Scientist: The target is the plug domain of TonB-dependent receptor P3 from Formosa agariphila: KKSDVSGSVSSVKSAELTAYPTVSAEQALQGRAAGVQVQSNNGGEPGAPIKVRIRGGTSINASSDALIVVDGFVGASMPAPQDIASMEVLKDASATAIYGSRGANGVIMVTTK

The starting minibinder is: SIVILPPNKIRLIRMLMRMYKKIKEKKSGNKKVVRSADRLIKLLKKAKKDGKVSKKERRAIKKTHDALSKEGNLDLPNVKKLLQ

The predicted pose of the binder on its target:
Amino acid sequence: KKSDVSGSVSSVKSAELTAYPTVSAEQALQGRAAGVQVQSNNGGEPGAPIKVRIRGGTSINASSDALIVVDGFVGASMPAPQDIASMEVLKDASATAIYGSRGANGVIMVTTK
Amino acid sequence: SIVILPPNKIRLIRMLMRMYKKIKEKKSGNKKVVRSADRLIKLLKKAKKDGKVSKKERRAIKKTHDALSKEGNLDLPNVKKLLQ
Repeated sequence: KKSDVSGSVSSVKSAELTAYPTVSAEQALQGRAAGVQVQSNNGGEPGAPIKVRIRGGTSINASSDALIVVDGFVGASMPAPQDIASMEVLKDASATAIYGSRGANGVIMVTTK
Repeated sequence: SIVILPPNKIRLIRMLMRMYKKIKEKKSGNKKVVRSADRLIKLLKKAKKDGKVSKKERRAIKKTHDALSKEGNLDLPNVKKLLQ
């Protein structure tokens, strides 16, 4: 059964995150959550953050990066995949409604175990 | 003035309920935060079950959410548009 919902919200559960070895939770989203594009470290630059972008959103600011929210806290570090119960992708007006302009490019809500 | 909750808003409500549960756990030593989080979870559980929210329920959710934010010194998501 398809696990994502085109157009607004996609969900990735703990089992899906740990089904295959990954480097990060962000990378696990790529290919499992519709419309999610993960941009990894460019050219081996140390410490560069992994960027997550969500296709189909409309943005009115210069940034196109999705907002990462962990257990309701903005700016928290992305947990290891083993510590994540689920991730929810908010792609559209839902993201704007909940997080205002900060969520204009989409929001990834992470729930820990 | 009853607001119907389509499936995408119901999914957002489930996500918010999980968030409030985590806040309650992380702030368990603050009784005001725990009470406000519990009330929000209860209100949202009813809204999810009903598929709709009345004006009275929307006011209670907004009031309790604002209280939770103040009591916990938290930067919480904006629930106002969810309830429109």

All structures and effects here are computed predictions, with no binding measurements behind them.

Does R18L+N78D make this a better binder?

Colleague: No, it's predicted to be no different. Binder Arg18 forms a salt bridge with target Glu88, whereas leucine only grazes target Thr111. Asp78 keeps Asn78's backbone hydrogen bond to target Ile98. The starting design stays.

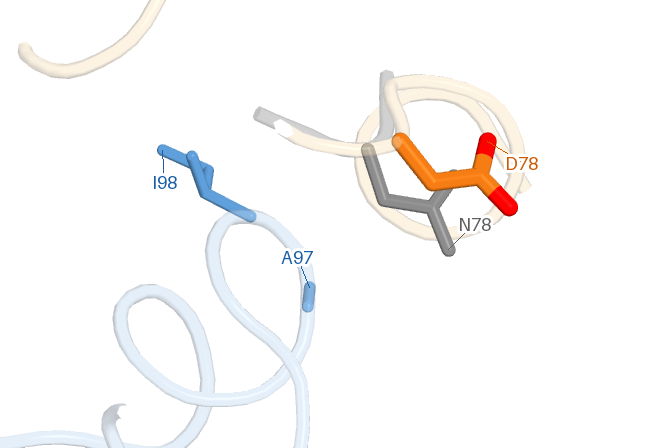
N78D near target Ala97 and Ile98, with the old side chain gray, the new one orange and target residues blue. Dashes in these pictures mark polar contacts in a single prediction; the text follows the consensus of the predictions, so the two can differ.

Scientist: I'm worried N78Q might wreck binding. Should I be?

Colleague: Yes, binding is predicted to worsen greatly, so it's dropped. In the binder's loop, Asn78 bonds to target Ile98, but with glutamine the binder has no reliable placement. That bond joins two backbones, so the contacts don't explain why a slightly longer side chain costs so much.

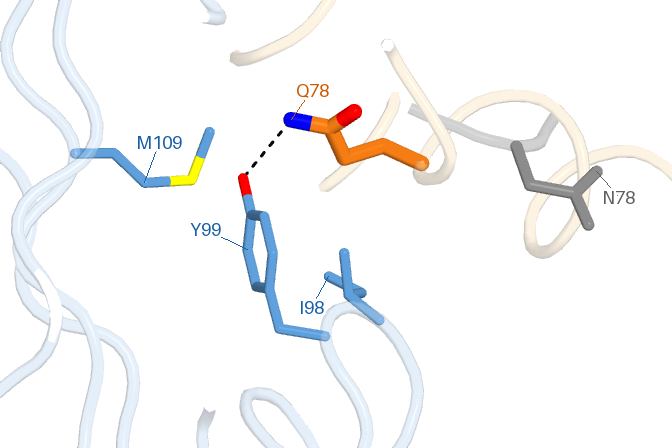
N78Q with target Ile98, Tyr99 and Met109, the old binder overlaid on the new pose.

Scientist: Is it true that P77Y would leave binding unaffected?

Colleague: Yes, essentially unaffected in the prediction. Tyrosine rests against target Ile98 and Tyr99 just as proline does, suggesting this loop position has room for an aromatic ring but gains little from it. It isn't kept.

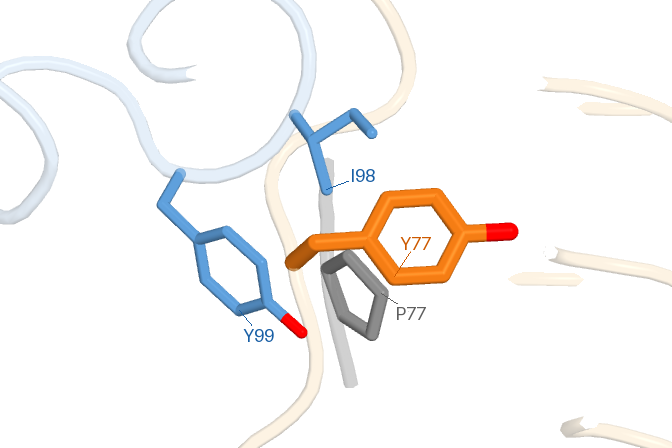
P77Y beside target Ile98 and Tyr99.

Scientist: Judge the K22Q+K26F+P77F mutant: does binding drop?

Colleague: Yes, predicted binding drops sharply, and it's discarded. In the binder's first helix, Lys22 hydrogen-bonds to the backbone of target Thr112 and Lys113, and Lys26 pairs with target Asp71. The mutant has no convincing docked position. Since position 77 tolerates tyrosine, I suspect the lost lysines, though no substitution is isolated.

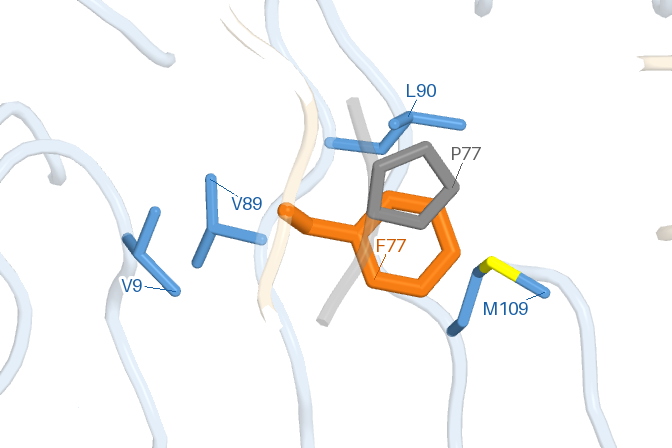
P77F with target Val9, Val89, Leu90 and Met109, the old binder overlaid on the new pose.

Scientist: Determine whether binding rises after K22N+N78G.

Colleague: No, it's predicted to fall steeply, so the starting design stays. No dependable complex emerges. Asparagine may be too short to reach the target backbone that Lys22 holds, and glycine may loosen the loop beside target Ile98. Either could be responsible.

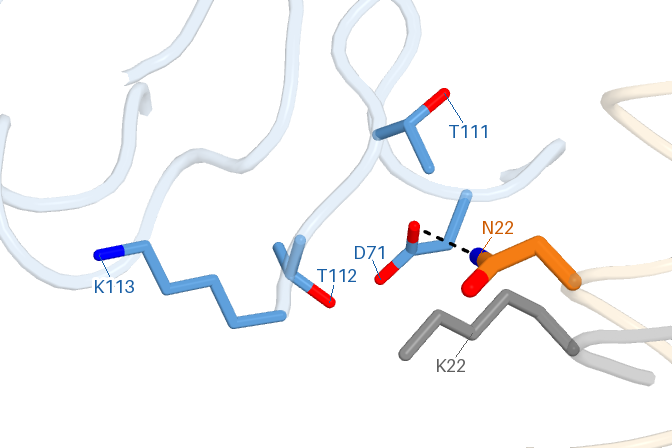
K22N near target Asp71, Thr111, Thr112 and Lys113.

Scientist: Which direction does binding move with N8S?

Colleague: Nowhere; the prediction stays flat. Binder Asn8 only brushes target Ser8 and Ser94. Serine lies against target Asp4 and Val5, with a backbone hydrogen bond to Asp4. These extra contacts bring no clear benefit, and it isn't kept.

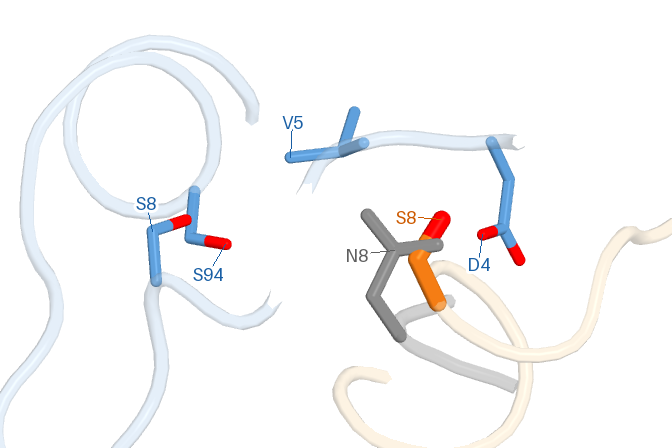
N8S among target Asp4, Val5, Ser8 and Ser94.

Scientist: Does M15Y+K22H+P77S make this a better binder?

Colleague: No, a far worse one by prediction, and it's set aside. Binder Met15 sits against target Glu88, Leu90 and Met109, while the mutant can't be placed with confidence. Tyrosine might crowd that patch, histidine lacks lysine's reach, and serine offers target Ile98 and Tyr99 less nonpolar surface. The effects can't be separated.

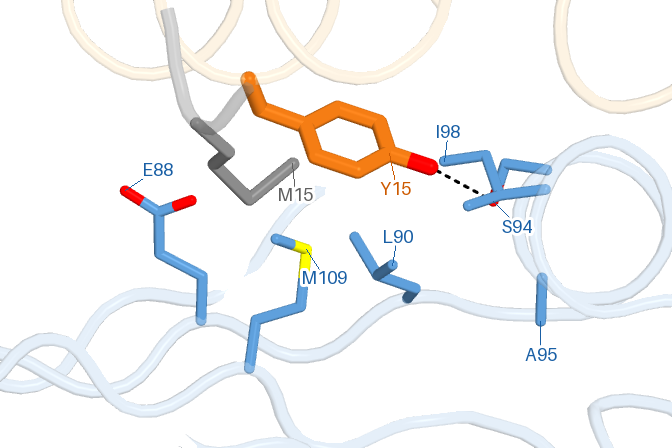
M15Y with nearby target residues, including Glu88, Leu90 and Met109.

Scientist: I'm worried A67E might damage binding. Should I be?

Colleague: No, it seems to leave predicted binding alone. Neither residue at this third-helix position holds a steady target contact. Elsewhere, binder Arg11 gains a salt bridge to target Asp4, while binder Lys26 loses its bridge to target Asp71. The starting design stays.

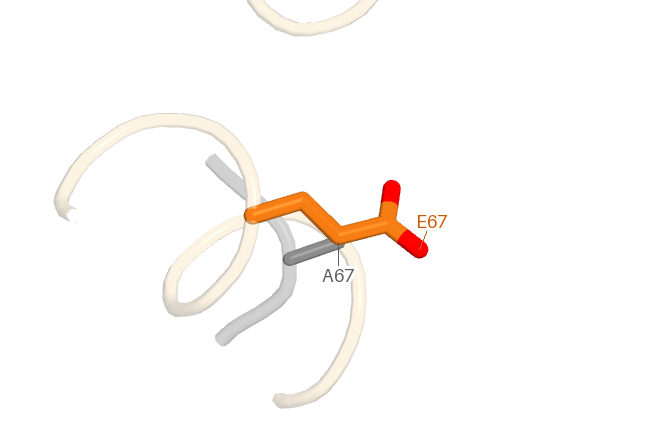
A67E, with no target residue close enough to draw.

Scientist: Is it true that K26R+A37S+D38K would leave binding unaffected?

Colleague: No, binding is expected to rise slightly, making this the best design so far. Arg26 keeps lysine's salt bridge to target Asp71 and also meets target Phe73, plausibly because arginine's flat charged group suits an acid beside an aromatic ring. The pose shifts, with binder Asn8 hydrogen-bonding to target Asp92 and binder Ile23 touching that same Phe73. Second-helix positions 37 and 38 make no lasting contact, but could contribute indirectly.

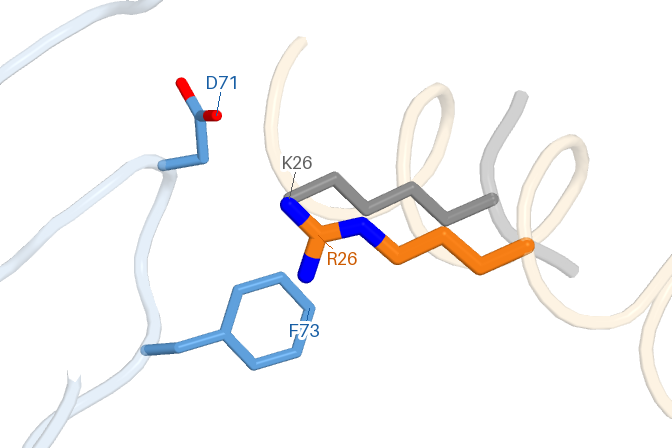
K26R beside target Asp71 and Phe73.

Scientist: Judge N8M on that new background: does binding drop?

Colleague: No, predicted binding climbs, and Met8 is carried forward. It trades asparagine's hydrogen bond with target Asp92 for packing against target Ser94, and the pose shifts again. This lone substitution earns the credit, perhaps because a long nonpolar side chain fits here better than a short polar one.

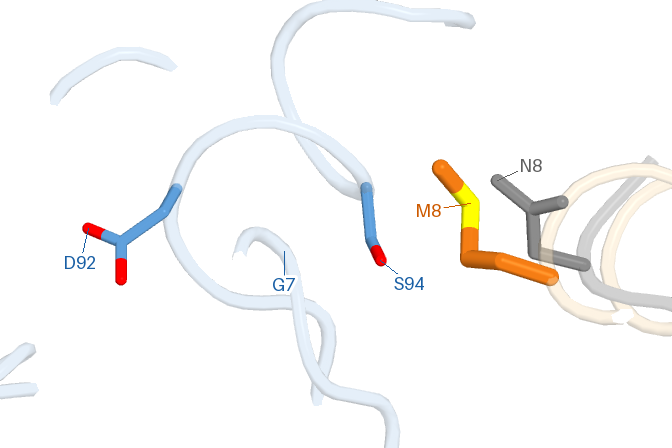
N8M near target Gly7, Asp92 and Ser94.

Scientist: Determine whether binding rises after M15I+K63R.

Colleague: Yes, it's predicted to rise, and both join the best design so far. Binder Met15 now touches target Glu88 and Leu90, whereas isoleucine touches Glu88 and Met109. Binder Arg11 also gains a hydrogen bond to target Ser11. Position 63 stays off the interface, so a snugger fit of branched isoleucine is the likelier cause, though unproven.

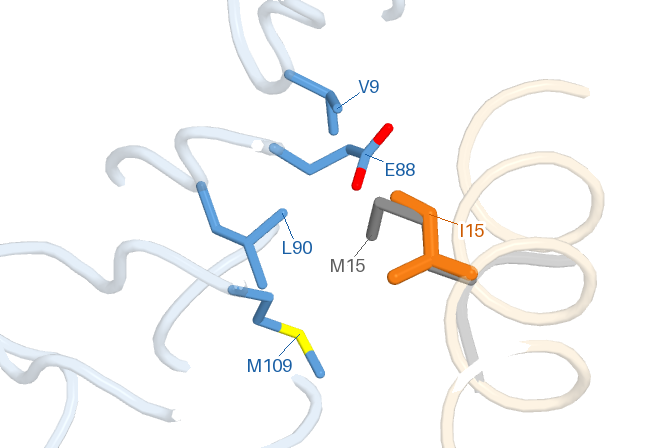
M15I among target Val9, Glu88, Leu90 and Met109.

Scientist: Which direction does binding move with M8N+L16I+S37A?

Colleague: Far downward in the prediction, so it's rejected. Binder Met8 by now lies against target Val5 and Ser94, while asparagine merely skims target Asp4 and Ser8. Ile16 keeps leucine's contact with target Ile98, but binder Leu82 loses its own. The drop fits methionine's earlier benefit, although the other substitutions may share the blame.

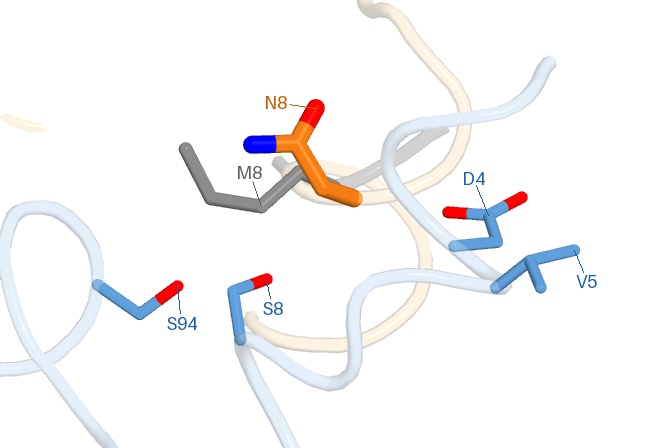
M8N near target Asp4, Val5, Ser8 and Ser94.

Scientist: Does K27V+D75W+N78I make this a better binder?

Colleague: No, it's modelled as a worse one and isn't kept. Binder Asp75 forms a salt bridge with target Arg102. Tryptophan instead spreads over target Leu67, Val74, Tyr99 and Arg102, with a backbone bond to Gly72. Binder Val27 still touches target Phe73, and binder Ile78 retains the backbone bond to target Ile98. The added packing may not repay the lost charge pair, but that substitution isn't tested alone.

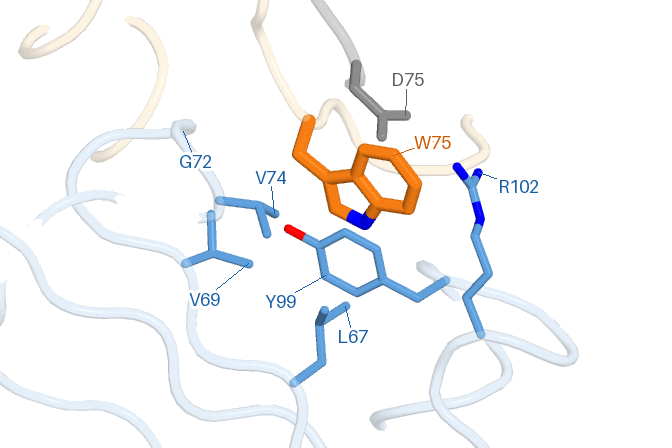
D75W with target residues including Leu67, Gly72, Val74, Tyr99 and Arg102.

Scientist: I'm worried R11Y+L16Y+R26M might wreck binding. Should I be?

Colleague: Yes, binding is predicted to worsen greatly, and it's discarded. Tyr11 replaces arginine's hydrogen bonds to target Val9 and Ser11 with packing against Val5, Val9 and Glu88. Tyr16 still meets target Ile98. Met26 stays against target Asp71 and Phe73 but cannot form the salt bridge. Binder Leu12 also leaves target Leu90 and Ser94, so both lost charge and added bulk are plausible causes.

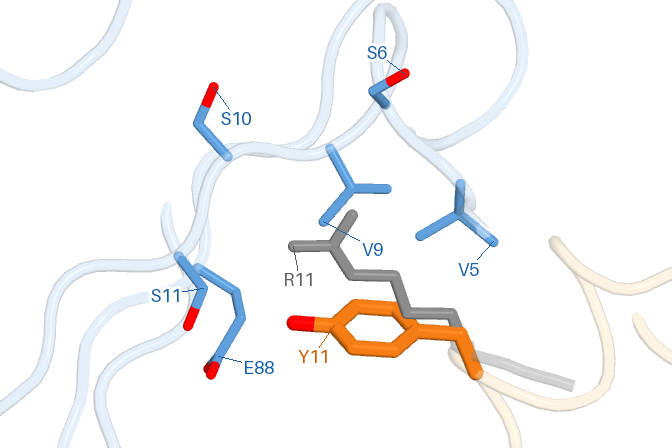
R11Y with target residues including Val5, Val9, Ser11 and Glu88.

Scientist: Is it true that R11E would leave binding unaffected?

Colleague: Yes, computed binding is essentially unaffected, so Arg11 stays. Glutamate still touches target Val9 but loses the hydrogen bonds to its backbone and to target Ser11. Those bonds therefore look dispensable, and their loss alone probably doesn't explain the previous mutant.

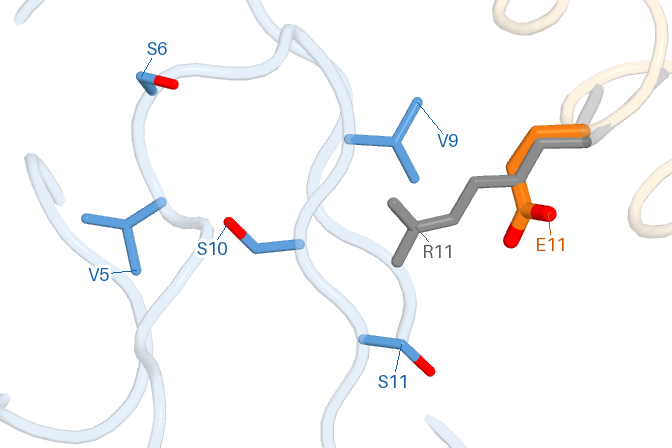
R11E near target Val5, Ser6, Val9, Ser10 and Ser11.

Scientist: Judge the I15M+K62E mutant: does binding drop?

Colleague: Yes, it's predicted to drop heavily, and neither is kept. Methionine touches target Glu88 and Met109 as isoleucine does, but the pose shifts: binder Met8 leaves target Ser94, and binder Arg11 leaves target Val9. Position 62 has no steady contact either way. This again suggests isoleucine seats the helix better, though the charge reversal could matter too.

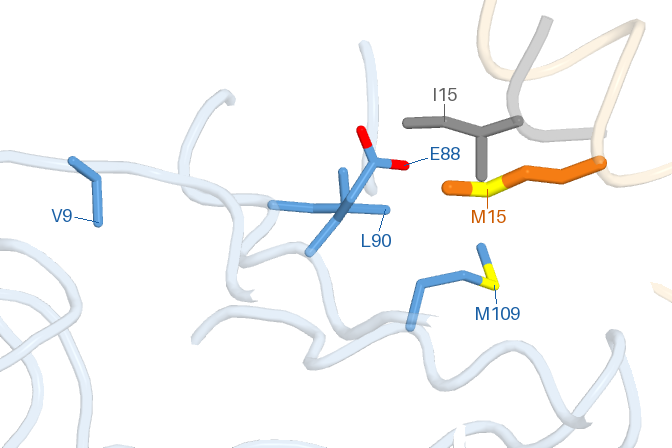
I15M among target Val9, Glu88, Leu90 and Met109.

Scientist: Which design is best overall?

Colleague: The one carrying N8M+M15I+K26R+A37S+D38K+K63R. It's predicted to bind far better than the start, with moderate confidence in its interface.

Its sequence is: SIVILPPMKIRLIRILMRMYKKIKERKSGNKKVVRSSKRLIKLLKKAKKDGKVSKKERRAIKRTHDALSKEGNLDLPNVKKLLQ

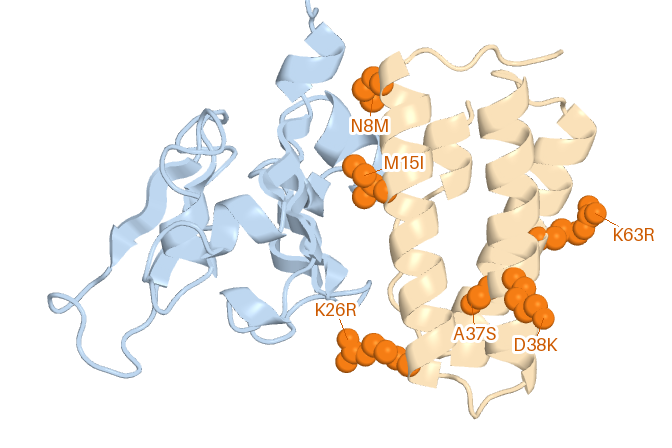
The final complex, with the target pale blue, the binder pale orange and side chains that differ from the start as orange spheres.

Scientist: What does this target want from a binder?

Colleague: The predictions favor a first helix with a nonpolar face: Met8 against target Val5 and Ser94, Leu12 against target Leu90 and Ser94, Ile15 against target Glu88 and Met109, and Leu16 against target Ile98. Further along, they favor long, positive side chains, with Lys22 reaching the target backbone at Thr112 and Lys113, and Arg26 meeting target Asp71 and Phe73. The binder's loop adds a second grip, through acidic Asp75 on target Arg102, proline or tyrosine at 77 on target Ile98 and Tyr99, and Asn78's backbone bond.

They argue against glutamine at binder position 78. Less certainly, since the substitutions come in groups, they discourage shortening Lys22, removing the charge at 26 or 75, or returning 15 to methionine. The polar contacts of binder Arg11 and Arg18 seem more negotiable, and extra contacts alone don't ensure better predicted binding.